The binder covered a surface of strands, loops and helices on the DUF4367 domain-containing protein of Flavobacterium pectinovorum, where aromatic and aliphatic side chains lay among charged ones. All structures and binding effects here were computed, and experiments might show otherwise.

Target sequence: MNKIFSIIFICCFCINNYSQGTNKNDLSEKKKKSIDSKVLKIEKGIQEKSLEQVPNWNFTMIDTLIYITKDKHGIKKVNFETDKKPDFVEYSRKCQIYFDNDVPIFITENSNGKYKYDMEGINRKTNQYSDFKFKREISKNIKIYIKNWKKFDVIIINGNQEDYDIKNKIQFDELIKLALTPQKKK

Starting 70-residue minibinder: SEEEQIEGIREFAKGMSAEKVKDLALAYAFYNNVIFAPGIDLEKLEEYEDPEDALDYIIEAVKYVNELNQ

The two are predicted to dock like this:
Amino acid sequence: MNKIFSIIFICCFCINNYSQGTNKNDLSEKKKKSIDSKVLKIEKGIQEKSLEQVPNWNFTMIDTLIYITKDKHGIKKVNFETDKKPDFVEYSRKCQIYFDNDVPIFITENSNGKYKYDMEGINRKTNQYSDFKFKREISKNIKIYIKNWKKFDVIIINGNQEDYDIKNKIQFDELIKLALTPQKKK
Amino acid sequence: SEEEQIEGIREFAKGMSAEKVKDLALAYAFYNNVIFAPGIDLEKLEEYEDPEDALDYIIEAVKYVNELNQ
């Protein structure tokens, strides 16, 4: 039985770094506070169990769980979680998508990959360089504030704005579509 | 080139079990953020027991990532 992890109030200490930040003029302090307030309300609903959590996908062979949080009015959150510790990589990923009126407003990505090194040896026999390689350790801890989902007008915190464009929106849309569809076999 | 990537992947995965190939496919997809994309079928990846089928999945993921980067 997995224990319910406690929700950390992120508002208190995130404000210190944000109030003096060099964020683009496209994310007003008022807009950020509005989004943060809605996210906090969703997390309180989860903690208080006033929102329903539904594990729509459980991929046991690849240690991946996709679940949603909703009420009678619609979807509030999607979680995509992987915690895989195979021979080649120790990998964890937690992606969270928050909604207001069925529209994404905020995304978090927290991942860590420790790639056990077999890559230096993979081309010894051929002396060919392969583009199929992994870094030894990769961490991502980003937040995406969404000003307009249709246009993918977003502000990235702790990440490069150039790395996120309309192609990423398409990938998130497909994840949401998958997450909303209950798994037939479990 | 894409052909060189595919050749390298085949060499790297040679002799691996299906379970190891699946872990490699998942790690590759996550590194490139393609696991959320229509070209990646988590249900099929979950079901594969033959390493050749799992390897084909990685190859399709490579092709999809390359299309995204154009």

Each round mutated the parent, the best binder so far. Mutated residues are always the binder's, and their contact partners the target's.

Round 1 changed phenylalanine 12 to isoleucine, leucine 24 to glutamate and glutamate 46 to tyrosine. Phe12 had touched Phe132, Leu24 had no steady partner, and Glu46 had hydrogen-bonded to target Thr60 and Met61. If these mutations were made, the prediction ran, binding would be far worse. No reliable placement emerged, perhaps because aromatic packing and hydrogen bonds were disturbed together.

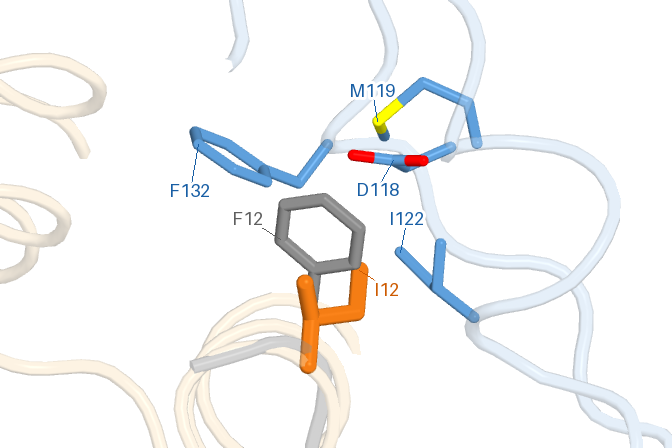
Phenylalanine 12 to isoleucine, overlaid on the parent's pose near target Phe132, with the old side chain gray, the new orange and target residues blue. Here and below, any dashes link polar atoms that lie close in one sampled model; the discussion ignores those that don't recur across predictions.

Round 2 changed isoleucine 9 to tryptophan in helix 1, where Ile9 had rested against Phe132. Introduced into the parent, it produced a predicted gain in binding and was kept. The binder shifted, and Trp9 lay against Met119 and Ile122 while hydrogen-bonding to Asn123. The broad indole probably suited this hydrophobic loop patch.

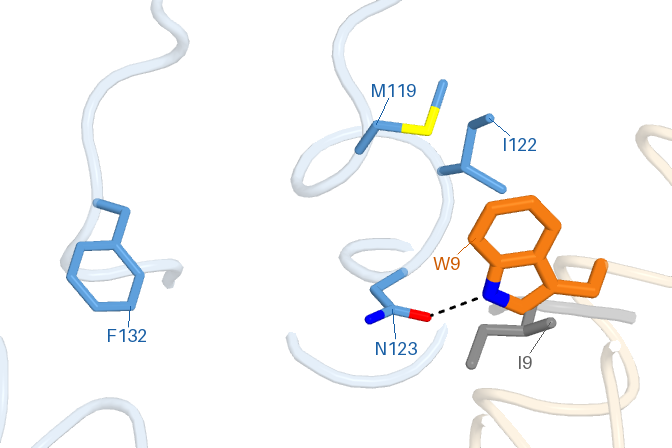
Isoleucine 9 to tryptophan, with target Met119, Ile122, Asn123 and Phe132.

Round 3 changed methionine 16 to tyrosine, asparagine 33 to aspartate and tyrosine 57 to tryptophan. Met16 had touched Phe88, Asn33 had grazed Arg93 and Gln171, and Tyr57 lacked a steady partner. With these in place, modelled binding was stronger than the parent's, and all were carried forward. Tyr16 stayed on Phe88 and Trp57 found no lasting contact. Asp33, in a loop, made a salt bridge with Lys140 and a backbone hydrogen bond to Gln171. These may have outweighed repulsion from target Glu109, though no mutation was tested alone.

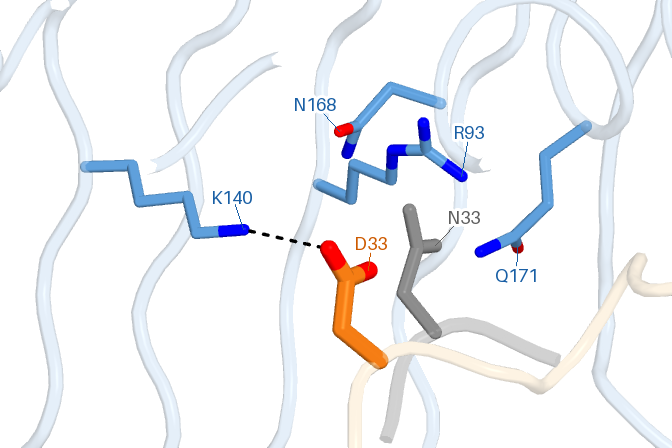
Asparagine 33 to aspartate, with target Arg93, Lys140 and Gln171.

Round 4 changed alanine 27 to serine, phenylalanine 30 to leucine and glutamate 46 to histidine. In helix 2, Ala27 had met Phe88, Val89 and Met119, and Phe30 had met Ile62, Lys84, Tyr91 and Tyr115; Glu46 had touched Met61. If so mutated, the binder was expected to bind far worse. Its position became uncertain, possibly because a hydroxyl and a smaller side chain fitted this largely nonpolar surface poorly.

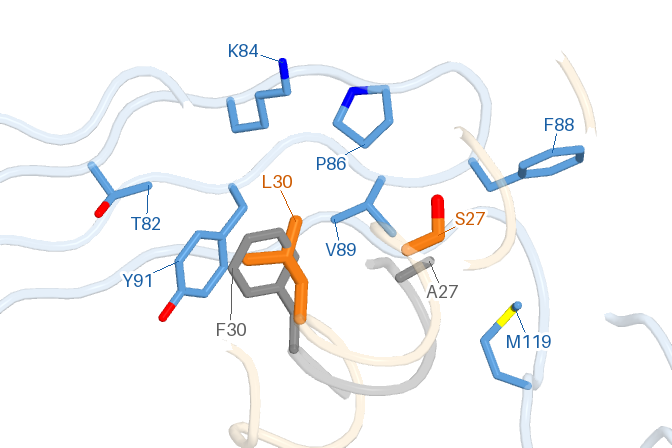
Phenylalanine 30 to leucine and alanine 27 to serine, with target Phe88, Val89 and Tyr91.

Round 5 changed leucine 68 to isoleucine in helix 4, where Leu68 had leaned on Lys167. In the parent, this produced no net change in predicted binding and was not adopted. Ile68 kept that contact and added a backbone hydrogen bond, so the two isomers apparently served alike.

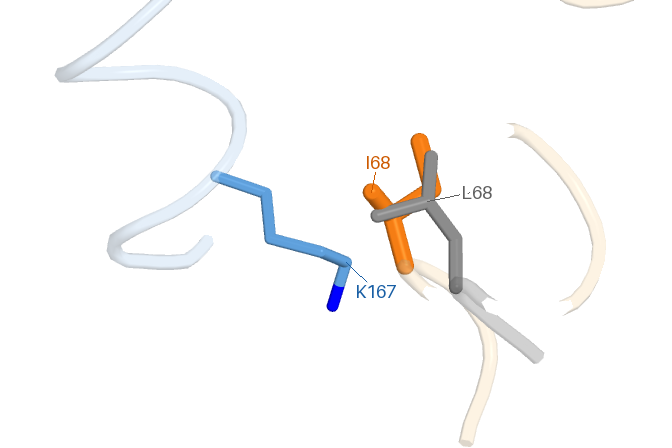
Leucine 68 to isoleucine, with target Lys167.

Round 6 changed alanine 27 to leucine, tyrosine 31 to phenylalanine and proline 38 to alanine. Ala27 had sat against Phe88, Val89 and Met119, and Pro38 against Ile170 and Glu174. Tyr31 had lain among Tyr115, Met119 and Ile138, hydrogen-bonding to Arg136. With these mutations, computed binding was far weaker than the parent's. No dependable complex resulted; crowding at position 27 or a looser loop could have contributed.

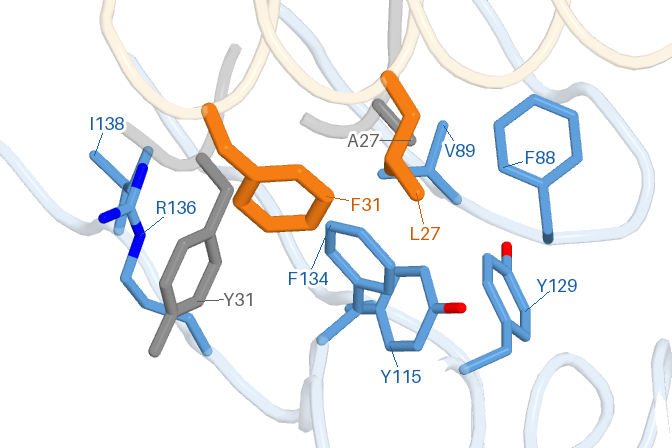
Tyrosine 31 to phenylalanine and alanine 27 to leucine, with target Val89, Tyr115 and Arg136.

Round 7 changed phenylalanine 12 to arginine. The ring had by now settled among Phe88, Tyr117, Ile122 and Tyr129. If arginine took its place, binding was predicted to be far worse. The binder could not be placed reliably, probably because a charge had replaced a ring within a hydrophobic cluster.

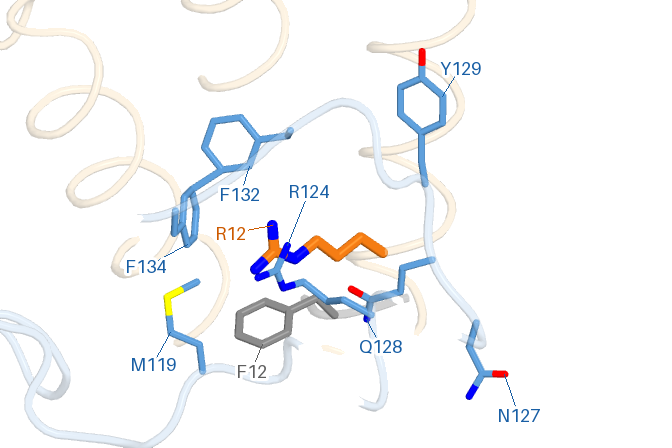
Phenylalanine 12 to arginine, with target Met119, Arg124 and Tyr129.

Round 8 changed glycine 8 to alanine in helix 1, where Gly8 had skimmed Ile122, Asn123 and Arg124. Introduced into the parent, it left modelled binding about level and was set aside. Ala8 reached Lys125, a contact that seemingly added little.

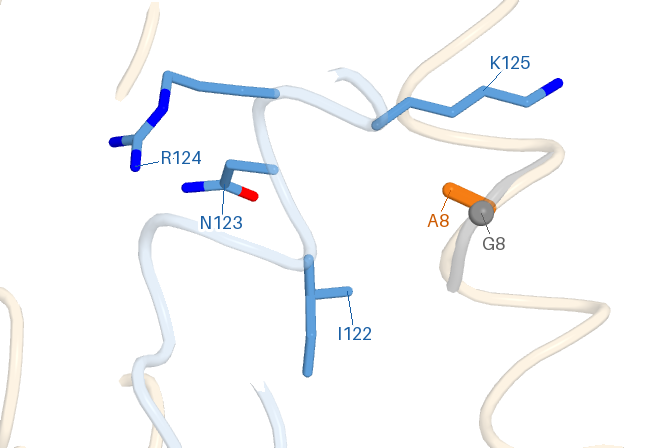
Glycine 8 to alanine, with target Ile122 through Lys125.

Round 9 changed leucine 26 to glutamate, phenylalanine 30 to leucine and aspartate 33 to asparagine. Leu26 had covered target Met61 and Ile62, Phe30 had adjoined Tyr91 and Tyr115, and Asp33 had paired with Lys140. With these in place, predicted binding was far weaker than the parent's. No trustworthy arrangement remained, plausibly because both hydrophobic packing and a salt bridge suffered.

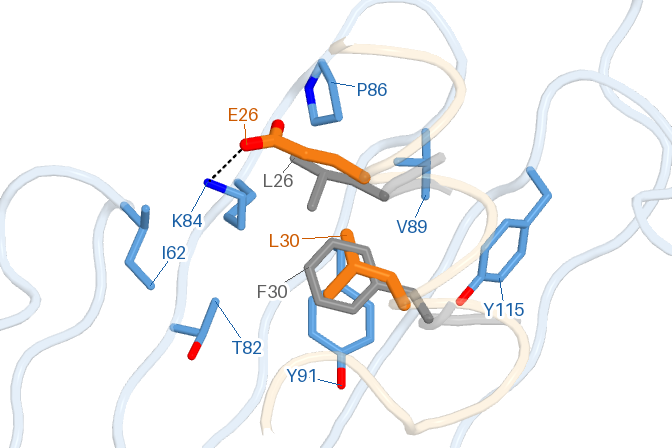
Phenylalanine 30 to leucine and leucine 26 to glutamate, with target Ile62, Tyr91 and Tyr115.

Round 10 changed glutamate 11 to lysine, leucine 26 to phenylalanine and isoleucine 35 to methionine. Glu11 had brushed Arg124, while Leu26 and Ile35 had both touched target Ile62. If these were made, the binder was expected to bind worse. Lys11 had no steady partner, Met35 only grazed Arg93 and Gln171, and Phe26 met Ile62, Thr82 and Tyr91. The binder shifted, its Phe30 leaving Ile62 and its Asp23 trading Asp87 for Lys84, perhaps to accommodate the new ring.

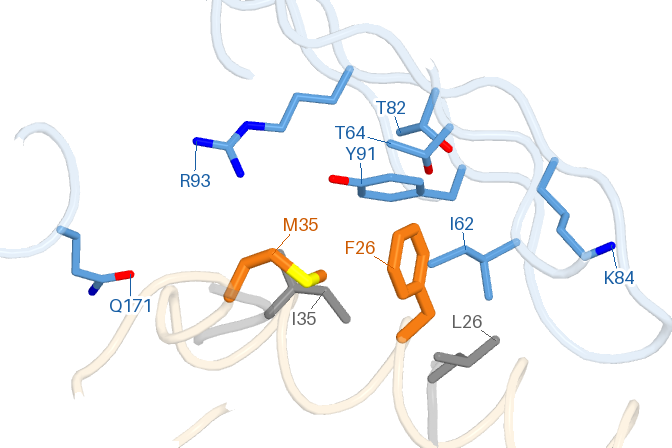
Leucine 26 to phenylalanine and isoleucine 35 to methionine, with target Ile62, Tyr91 and Gln171.

Round 11 changed tyrosine 16 to phenylalanine, isoleucine 35 to serine and leucine 68 to isoleucine. The old residues had touched Phe88, Ile62 and Lys167, respectively. Introduced into the parent, the trio produced a computed gain and was retained. Phe16 and Ile68 kept those partners, while Ser35 lightly met Gln171. Binder Tyr28 reached Met119, and binder Phe36 gained a backbone hydrogen bond to Gln171. Serine may have let the loop settle, but that bond had also appeared in round 5 without benefit.

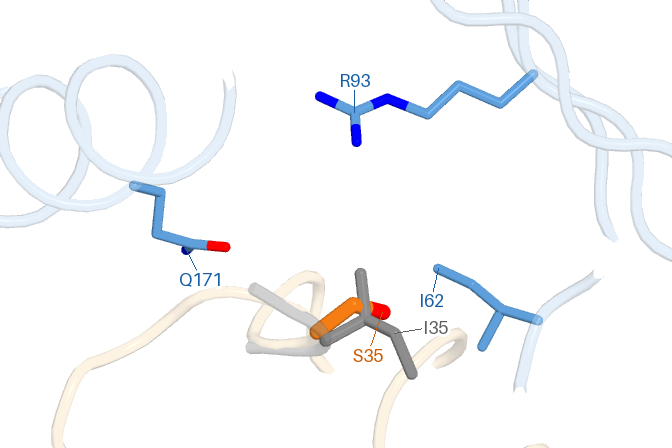
Isoleucine 35 to serine, with target Ile62, Arg93 and Gln171.

Round 12 changed lysine 20 to leucine in helix 2, where Lys20 had lain along Phe88. With leucine in place, predicted binding was far weaker than the parent's, and the binder's position was unresolved. Packing alone did not explain this. The charge may have complemented target Asp87, its salt-bridge partner in the starting design.

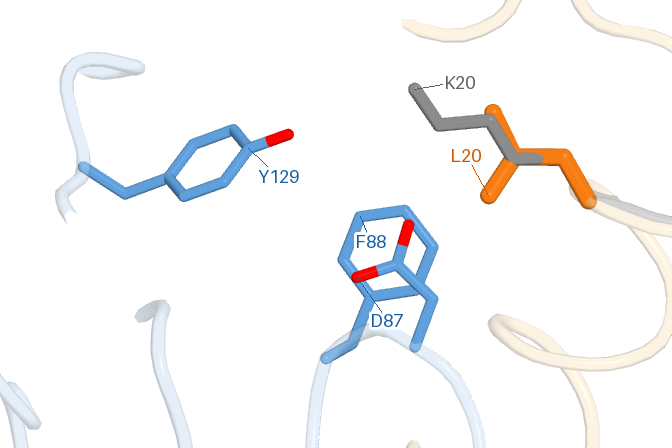
Lysine 20 to leucine, overlaid on the parent's pose near target Asp87 and Phe88.

Round 13 changed tyrosine 31 to histidine. Tyr31 had contacted Tyr115, Met119, Glu120, Arg136 and Ile138. If histidine was substituted, the binder was predicted to bind about equally well, so the parent stayed. His31 lost Glu120 and Arg136 but kept the rest, suggesting that ring packing mattered more than the hydrogen bond to Arg136.

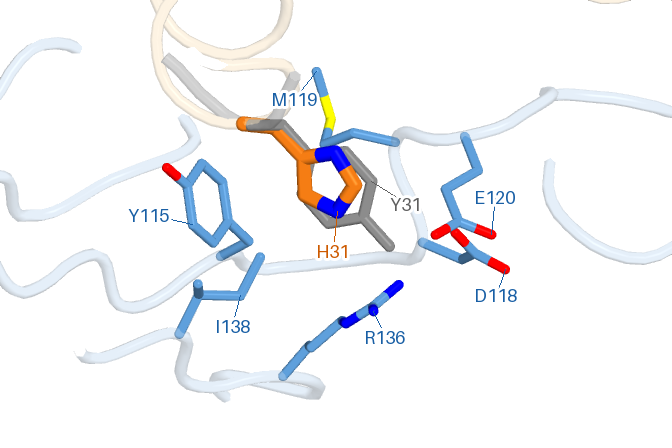
Tyrosine 31 to histidine, with target Tyr115, Met119, Arg136 and Ile138.

Round 14 changed glutamine 5 to arginine, glutamate 11 to glutamine and leucine 24 to phenylalanine. Gln5 had skirted Gly121, Glu11 had no stable contact, and Leu24 had bridged Phe88 and Met119. In the parent, these produced a loss in modelled binding. Arg5 reached Asn123, Gln11 stayed unengaged, and Phe24 added Ile122. Binder Trp9 lost Met119 and binder Phe12 lost Phe88, so the new ring may have displaced its neighbors.

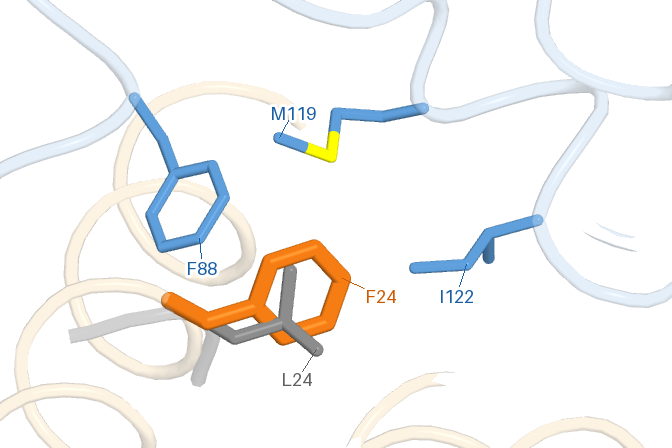
Leucine 24 to phenylalanine, with target Phe88, Met119 and Ile122.

Round 15 changed tryptophan 9 to methionine, aspartate 23 to arginine and leucine 24 to valine. Trp9 and Leu24 had shared Met119, and Asp23 had hydrogen-bonded to the backbone of Asp87. With these in place, computed binding was far weaker than the parent's. No convincing complex formed, possibly reflecting thinner packing and a lost hydrogen-bond acceptor.

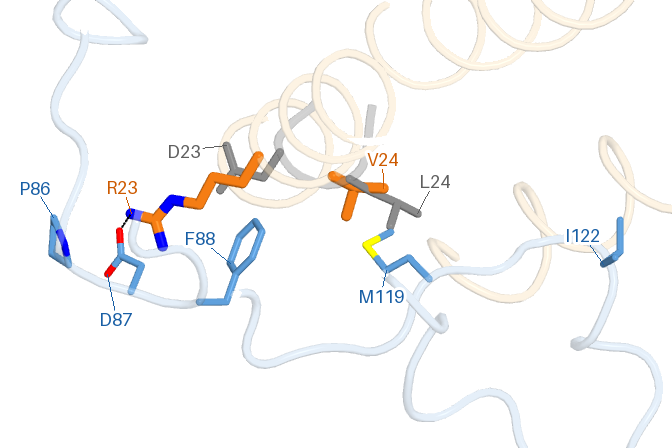
Aspartate 23 to arginine and leucine 24 to valine, with target Asp87, Phe88 and Met119.

Round 16 changed lysine 20 to glutamate, tyrosine 31 to lysine and alanine 37 to phenylalanine. Lys20 had touched Phe88, Tyr31 the patch around Tyr115 and Arg136, and Ala37 had met Gln171. If all were made, binding was expected to be far worse. Placement was again unreliable, and like charges near target Asp87 and Arg136 were a possible cause.

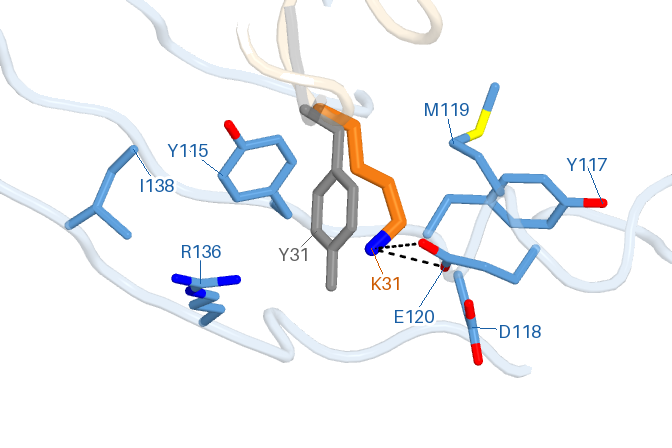
Tyrosine 31 to lysine, with target Tyr115, Arg136 and Ile138.

The best design came from round 11 and was predicted to bind far better than the start, with a confidently modelled interface. It differed by Trp9, Phe16, Asp33, Ser35, Trp57 and Ile68.

Final sequence: SEEEQIEGWREFAKGFSAEKVKDLALAYAFYNDVSFAPGIDLEKLEEYEDPEDALDWIIEAVKYVNEINQ

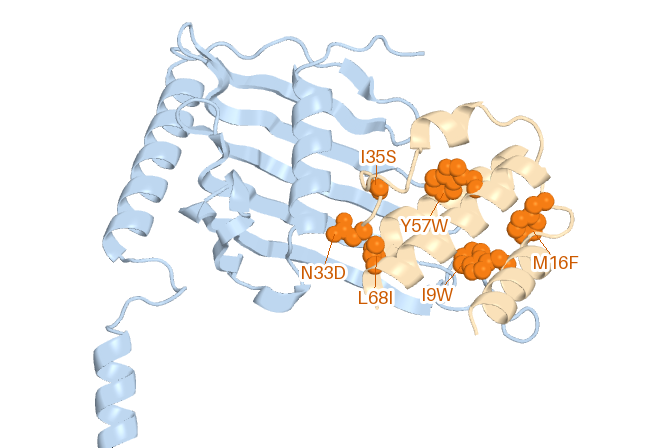
The final complex, with the target pale blue, the binder pale orange and side chains that differ from the start as orange spheres.

The predictions favored a binder that covered target Phe88, Met119 and Ile122 with aromatic rings at positions 9, 12 and 16, tryptophan at 9 being the only gain traced to a single mutation. Along helix 2 they favored lysine at 20, aspartate at 23, leucines at 24 and 26, a small alanine at 27, phenylalanine at 30, and tyrosine or histidine at 31. In the following loop, binder Asp33 paired with target Lys140, and binder Phe36 covered target Leu175 and Leu178; farther on, binder Glu46 hydrogen-bonded to target Thr60. The clearest things to avoid were arginine at 12 and leucine at 20. Added bulk or polarity at 24, 26 and 27, and leucine at 30, also appeared unfavorable, although these were tried only alongside other mutations.